A phenylalanine near the end of a helix, flanked by an aspartate and a second phenylalanine, marks this site on an XRE family transcriptional regulator from Bacillota. The binder is a 116-residue nanobody.

Target sequence: MSGVRNEKMYQLRLKMGLSQRQVAEAVGISQSSYAMIEGGHRHPRKEVEKKLADFFGVTVDELFFGRDNHGSRLEEGEPEGGGGGARGSPGD

Starting nanobody: QLQLVESGGGLVQAGGSLRLSCTASGSYTLIGWFRQGPGKEREFVAYINLGNGTTFYADSVKGRFTISRDNAKNTLYLQMNSLKSEDTAVYYCAAGLSVSPREMVWGKGTRVTVSS

Folding the sequences together gives this model.
């Protein structure tokens, strides 16, 4: 609840005229999962991370790890998988 | 400047097929299809990220509709198979730049009517 909303993702969705449900359907996740991701309460697994970046037409870095990111690269649910190149960035 | 012209709409029987085309001239990185049925909000149907060719579909059309592009002709296609009455809508081609702020440009739309 008190997470920092992903402002880039939020604004991209609004500019495209899409609901959270529509984005969630397009990338294959539940609406509640998308809402948690957009609200900054959850970082998606690498498959969903890449799908969201591709859906919005931006890089993973731009969407999740850009200048507005306070520098944390590790999210809950990804500590072991977050090592090195396991993150499915644009080179995936 | 970006210009979009749709074609291919018409009347078709349920279970039938139809192919929509969108000729797009100008500069864009995302392009796809939205639709608006009678009395409904406009909804996402399918689109393609031209940077890497990745496609996306609404759940309601997965497995029935296929988006594709002819790069040489700057033409986007939507192949619609196994059409249902709920697919009746005005279909819009829409395109946008990848950078902020993203501006969407919409075509005039082409009407698809699926008779039962």
């Amino acid at each position: 609840m008190s997470g920092v909303r992903n402002e880039k993702m939020y604004q991209l969705r609004l500019k495209m005229g899409l609901s959270q449900r529509q984005v969630a359907e397009a990338v294959g996740i539940s609406q509640s999962s998308y809402a948690m991701i957009e609200g900054g309460h959850r970082h998606p697994r690498k498959e969903v991370e890449k799908k969201l970046a591709d859906f919005f037409g931006v890089t993973v870095d731009e969407l999740f790890f850009g200048r507005d990111n306070h520098g944390s690269r590790l999210e809950e649910g990804e500590p072991e998988g977050g090592g090195g190149g396991a993150r499915g960035s644009p080179g995936d | 400047q970006l210009q979009l012209v749709e074609s291919g709409g018409g009347l078709v029987q349920a279970g039938g097929s139809l192919r929509l085309s969108c000729t797009a001239s100008g500069s864009y990185t995302l392009i796809g299809w939205f639709r608006q049925g009678p009395g409904k909000e406009r909804e996402f149907v399918a689109y393609i990220n031209l940077g890497n060719g990745t496609t996306f579909y609404a759940d309601s059309v997965k497995g029935r509709f296929t988006i594709s592009r002819d790069n040489a002709k700057n033409t986007l296609y939507l192949q619609m198979n196994s059409l249902k009455s709920e697919d009746t809508a005005v279909y819009y081609c829409a395109a946008g730049l990848s950078v902020s702020p993203r501006e969407m440009v919409w075509g005039k739309g082409t009407r698809v009517t699926v008779s039962s």

Every structure and outcome here comes from prediction, not from measurement. Numbering runs sequentially along each chain rather than following an antibody scheme.

That first phenylalanine is target F55, and in the starting model binder F44, Y47 and F56 gather around it. Binder N49 and N52 hydrogen-bond to the neighboring target D54, while the binder's third antigen-binding loop, CDR3, reaches target K8 and M16. Both chains have an F56. Each mutant is compared with the parent sequence, meaning the best design so far.

## Mutant 1: F56->D + R102->L

Binder F56 rests against target A26, V27, D54 and F55, while binder R102 grazes target L12, K15, M16 and F56. Predicted affinity decreases sharply, and the complex cannot be modelled reliably. A carboxylate probably suits a greasy patch beside target D54 poorly, though either swap could contribute.

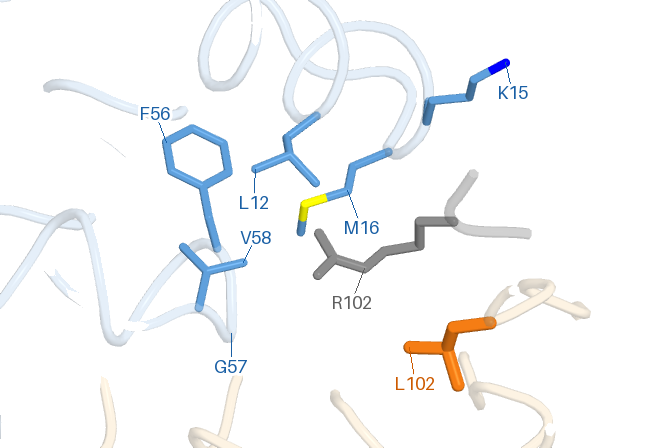
R102->L overlaid on the parent pose near target L12, K15, M16 and F56, with the old side chain gray, the new one orange and target residues blue. Here and below, any dashes link polar atoms that lie close in one sampled model; the description keeps to bonds found in a majority of the models.

## Mutant 2: S100->T

In CDR3, binder S100 hydrogen-bonds to target K8. Predicted affinity is essentially unchanged, and the parent sequence stays. Threonine makes no lasting contact, which suggests that the bond to K8 is worth little.

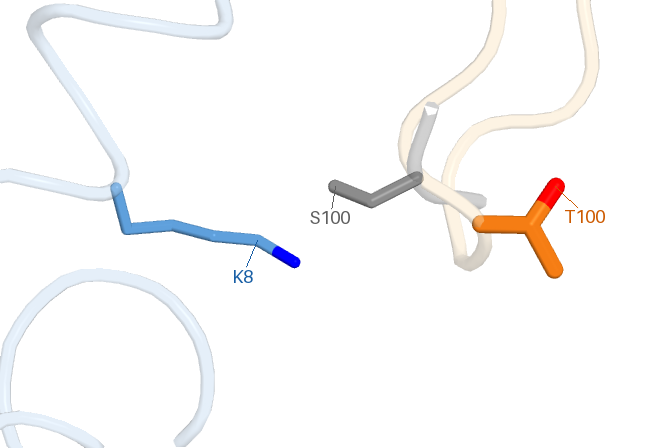
S100->T beside target K8.

## Mutant 3: F56->P

Proline replaces the binder ring that covers target A26, V27, D54 and F55. This mutant is expected to be a much weaker binder. No dependable pose emerges. Proline offers far less packing surface and may also distort the binder's strand.

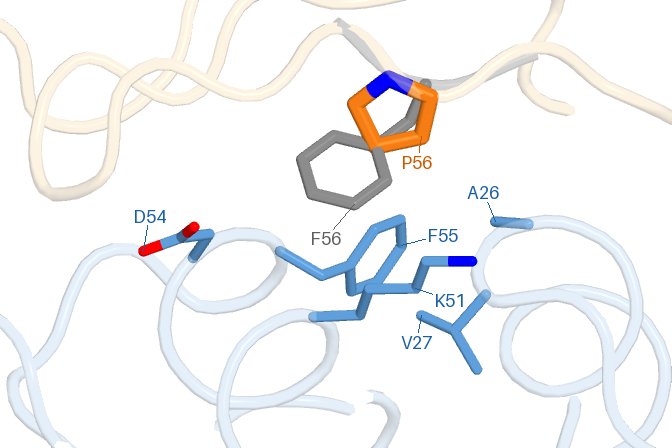
F56->P overlaid on the parent pose, with target A26, V27, D54 and F55.

## Mutant 4: L30->I + G51->Y + T54->S

Binder L30 lies against target G57, binder G51 has no stable partner, and binder T54 brushes target D54. Predicted affinity decreases. With the binder's placement uncertain, the contacts cannot explain the loss.

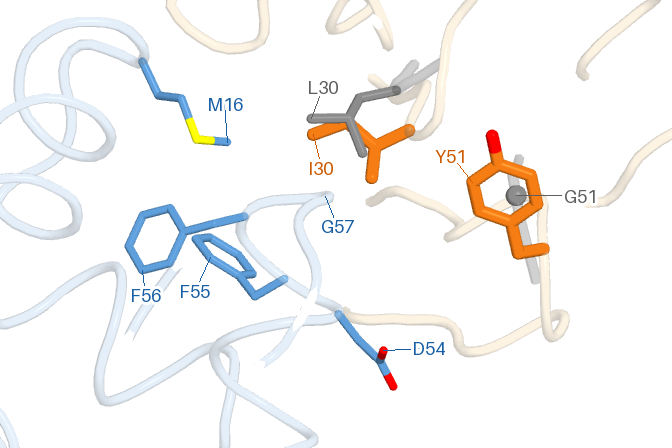
L30->I + G51->Y near target D54, F55, F56 and G57.

## Mutant 5: Y47->F + F56->W

Binder Y47 contacts target M16 and F55 and hydrogen-bonds to the F55 backbone; binder F56 also leans on F55. The result is a large decrease in predicted affinity, with no trustworthy pose. Tryptophan may be too bulky here, but its effect cannot be separated from that of the missing hydroxyl.

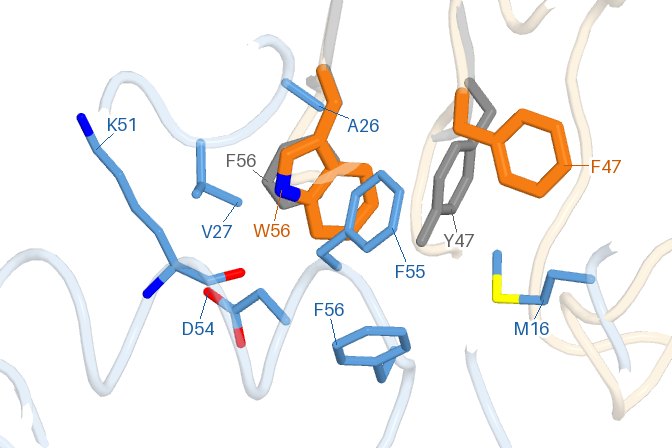
Y47->F + F56->W overlaid on the parent pose, among target M16, V27, D54 and F55.

## Mutant 6: T54->Y

Binder T54 makes only glancing contact with target D54. With tyrosine there, the nanobody is expected to be a weaker binder. Its position is unresolved, so crowding by the large ring near D54 is only a plausible explanation.

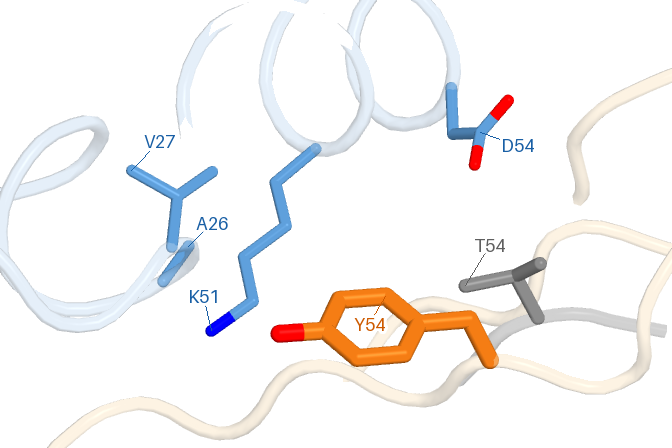
T54->Y with target A26, V27, K51 and D54.

## Mutant 7: F56->L

Leucine takes the place of binder F56 against target A26, V27, D54 and F55. Predicted affinity decreases steeply, and the model settles on no convincing arrangement. Since leucine is also hydrophobic, this lone swap suggests that the patch needs the size and flat shape of the phenyl ring.

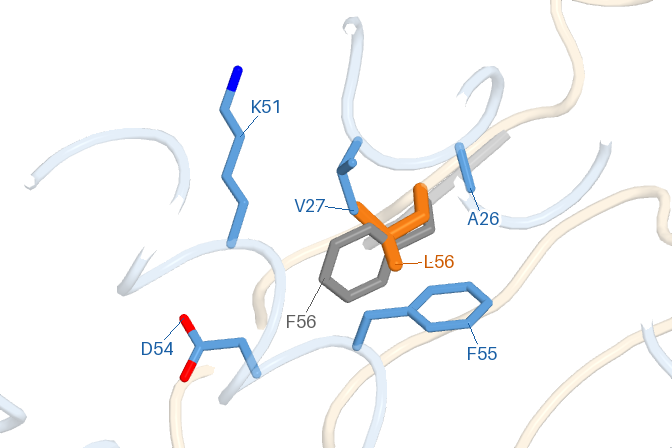
F56->L overlaid on the parent pose, facing target A26, V27, D54 and F55.

## Mutant 8: Y47->V + F56->N + P101->Q

Binder Y47 and F56 both contact target F55, and binder P101 just reaches target K15. A weaker binder is expected, and its pose is unclear. Losing two rings probably costs packing, although the contacts do not explain why the drop is smaller than for F56->L alone.

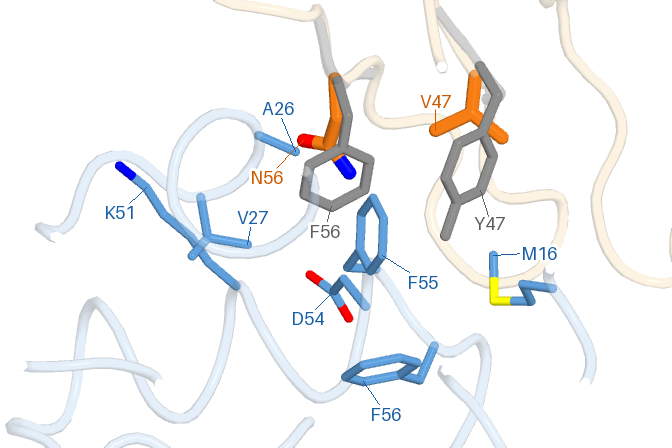
Y47->V + F56->N overlaid on the parent pose, around target M16, V27, D54 and F55.

## Mutant 9: F56->Y + S100->G + R102->Y

Binder F56 sits on the patch around target F55, binder S100 bonds to target K8, and binder R102 skims the surface around target L12. Predicted affinity decreases, leaving no reliable geometry. The added hydroxyl at binder position 56 may be hard to bury, but the CDR3 swaps could matter as much.

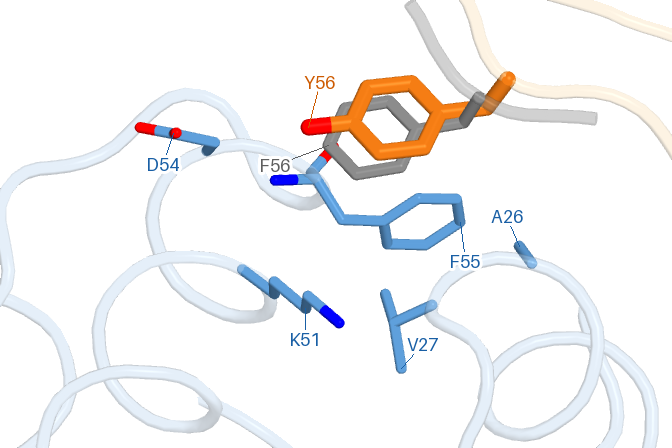
F56->Y beside target A26, V27, D54 and F55.

## Mutant 10: P101->D + R102->Y

Both CDR3 residues lightly touch target K15, and R102 also grazes target L12, M16 and F56. The pair is expected to give a weaker binder. No firm pose shows why, though removing proline might loosen the loop.

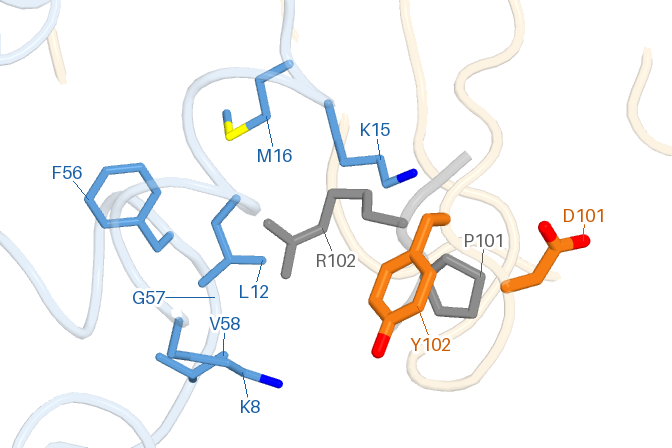
P101->D + R102->Y overlaid on the parent pose, near target K8, L12, K15 and M16.

## Mutant 11: G96->R

Binder G96, early in CDR3, has no consistent contact with the target. Predicted affinity increases, and this mutant becomes the parent sequence.

R96 hydrogen-bonds to the backbones of target L12 and F56 and lies against target L12 and M16. Binder E103 also gains a salt bridge to target K15. Arginine appears to fill unused space, its long stem meeting hydrophobic side chains while its tip donates hydrogen bonds to backbone carbonyls.

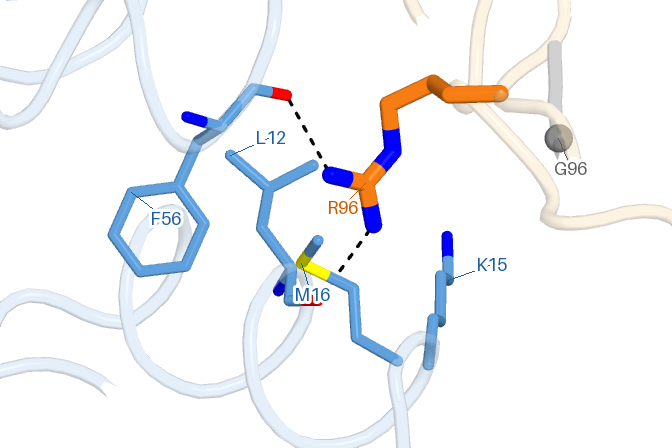
G96->R with target L12, K15, M16 and F56.

## Mutant 12: F56->Y + R96->G + R102->Y

In the new parent sequence, binder F56 contacts target D54 and F55, and binder R96 bonds to the target backbone. Binder R102 now rests on target L12 and V58 and pairs with target E62. Predicted affinity decreases greatly, and the pose becomes uncertain. Undoing the R96 gain probably explains part of this, and tyrosine cannot replace the salt bridge to E62.

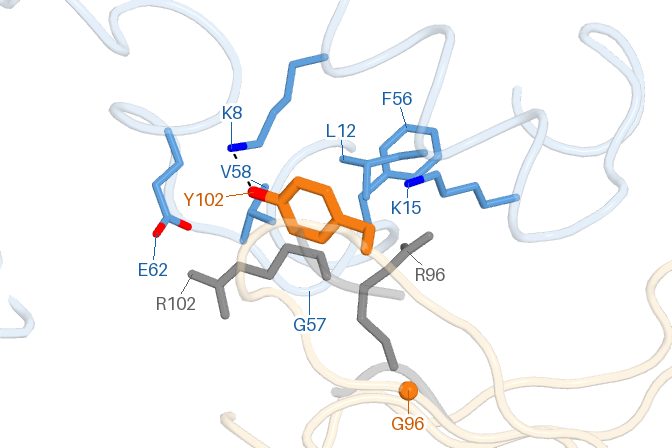
R96->G + R102->Y near target L12, F56, V58 and E62.

## Mutant 13: L30->N + N52->F

Binder L30 presses on target F56 and G57, and binder N52 hydrogen-bonds to target D54. This mutant is expected to be a much stronger binder, so both swaps join R96 in the parent sequence.

N30 hydrogen-bonds to the backbone of target F55, while F52 only brushes target K50 and D54. Binder T54 now contacts and hydrogen-bonds to D54. These new polar contacts may account for the gain, but neither swap is tested alone.

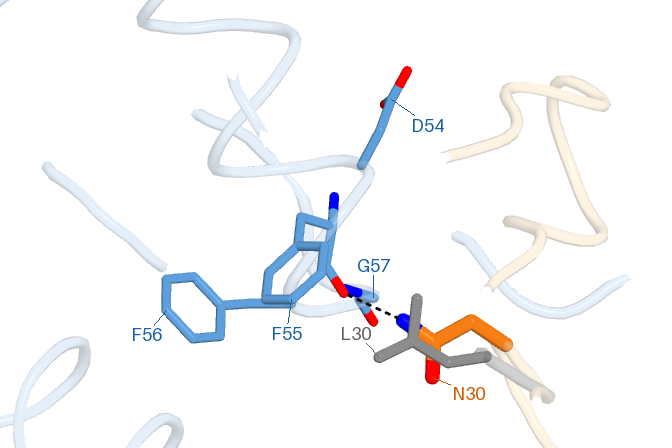
L30->N near target D54, F55, F56 and G57, with the old binder laid onto the new pose.

## Mutant 14: F52->S + P101->D

Binder F52 sits at the fringe of target K50 and D54, and the backbone of binder P101 bonds to target K15. Predicted affinity decreases. Yet S52 gains a hydrogen bond to D54 and D101 keeps the bond to K15, so the contacts leave this result unexplained.

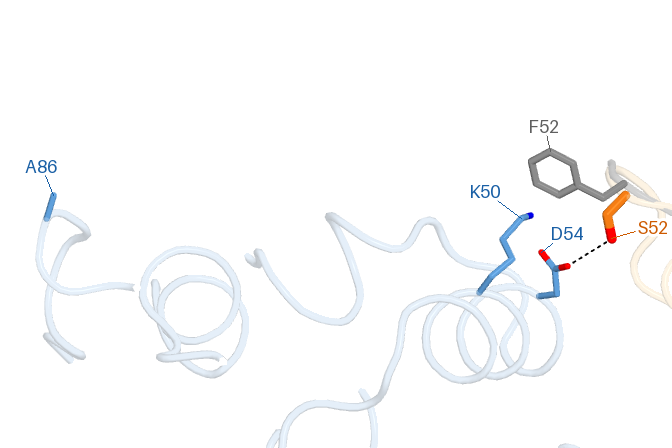
F52->S with target K50, D54 and A86.

## Mutant 15: N49->D + L50->Y + T54->V

Binder N49 hydrogen-bonds to the backbone of target D54, binder T54 also bonds to that aspartate, and binder L50 has no regular contact. A far weaker binder is predicted.

D49 brings a negative charge close to target D54, while Y50 and V54 find no stable partners. The pose shifts, separating binder R96 from target L12 and breaking the bond from binder P101 to target K15. Charge repulsion and lost hydrogen bonds are likely contributors.

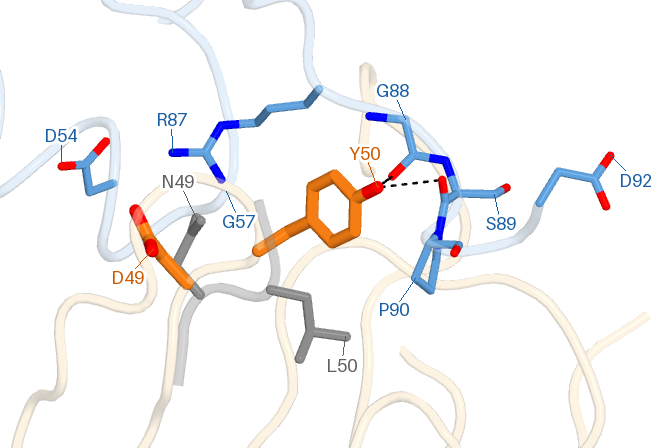
N49->D + L50->Y with target D54, G57 and C-terminal residues including R87 and D92.

## Mutant 16: S27->D + F52->E + R102->S

Binder S27 makes no persistent contact, and binder F52 grazes target K50 and D54. Binder R102 lies on target L12 and V58 and forms a salt bridge with target E62. Predicted affinity decreases markedly.

D27 remains unengaged, and E52 gains a salt bridge to target K50 but sits against the acidic D54. S102 scarcely reaches the target, and binder P101 and E103 lose contacts with target K15. A looser CDR3 may outweigh the new charge pair.

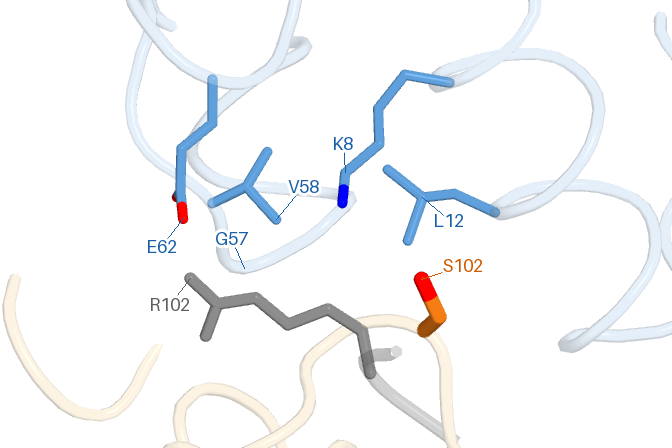
R102->S among target K8, L12, V58 and E62.

## Mutant 17: T29->V + F56->Y + S98->D

Binder T29 touches target G57 and bonds to its backbone. Binder F56 nestles against target V27, K51, D54 and F55, while binder S98 has no fixed partner. The mutant is expected to bind much more weakly and cannot be placed with confidence. Valine lacks threonine's hydrogen-bonding hydroxyl, and tyrosine may fit poorly, but the individual costs are unknown.

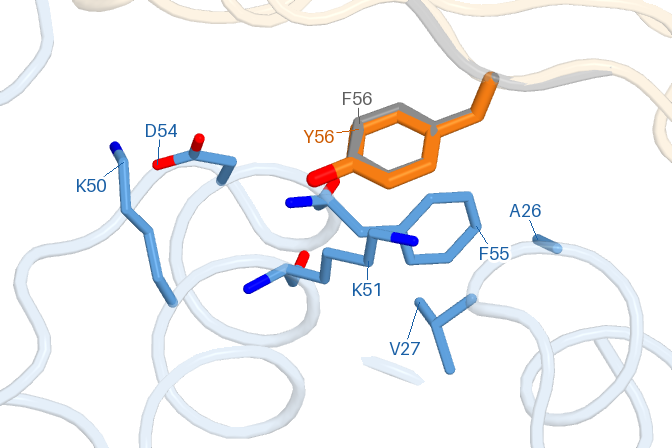
F56->Y overlaid on the parent pose, beside target V27, K51, D54 and F55.

## Mutant 18: N30->T + Y47->V + F52->N

Binder N30 bonds to the backbone of target F55, binder Y47 contacts target M16 and F55, and binder F52 skims target K50 and D54. Predicted affinity increases, and all three swaps are kept.

T30 rests on target G57, V47 retains contact with target F55, and N52 restores its hydrogen bond to target D54. Meanwhile, binder T54 lets go of D54 and binder R96 leaves target M16. With contacts both gained and lost, the source of the improvement is unclear. Still, binder position 47 apparently needs no ring in this setting, even though Y47->V is also part of the lower-ranked mutant 8.

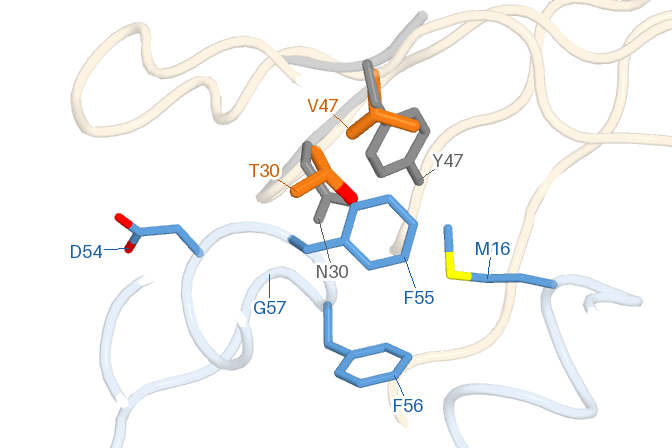
N30->T + Y47->V near target M16, D54, F55 and G57.

## What the target wants

Mutant 18 is the best design overall. It differs from the start by L30->T + Y47->V + G96->R, has a confidently modelled interface, and is expected to be a much stronger binder than the starting nanobody.

Final nanobody: QLQLVESGGGLVQAGGSLRLSCTASGSYTTIGWFRQGPGKEREFVAVINLGNGTTFYADSVKGRFTISRDNAKNTLYLQMNSLKSEDTAVYYCAARLSVSPREMVWGKGTRVTVSS

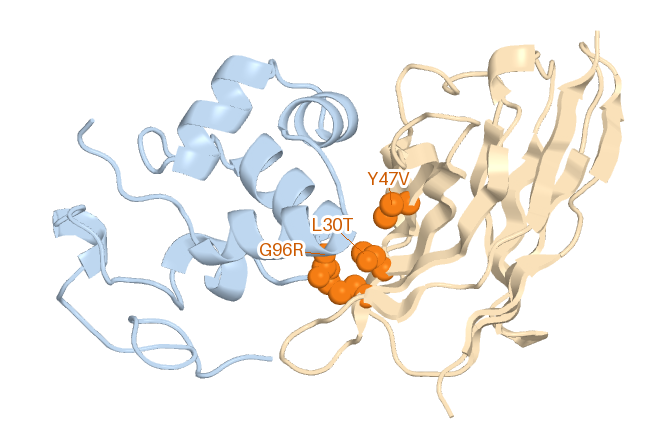
The whole final complex, with the target pale blue, the binder pale orange and side chains that differ from the start as orange spheres.

The predictions favor phenylalanine at binder position 56, against target V27, K51, D54 and F55. Every mutant that replaces it ranks lower, and leucine or proline alone causes a large loss. Binder F34, F44, V47, M104 and W106 extend the hydrophobic cover over target M16, L18, A26 and F55.

In CDR3, they favor arginine at position 96, which reaches the backbone of target L12 and F56 and is the only gain traced to a single swap. Binder R102 and E103 supply complementary charges for target E62 and K15, and binder P101 is best retained, although the evidence on R102 and P101 comes from combined swaps. The hydrogen bond from binder S100 appears dispensable.

Along target D54 to G57, the models favor compact polar side chains: threonine at binder position 29, threonine or asparagine at 30, asparagine at 49, and a hydrogen-bond donor at 52 or 54. They argue against tyrosine at binder position 54 and, less directly, against acidic residues at 49, 52 or 56, all close to target D54.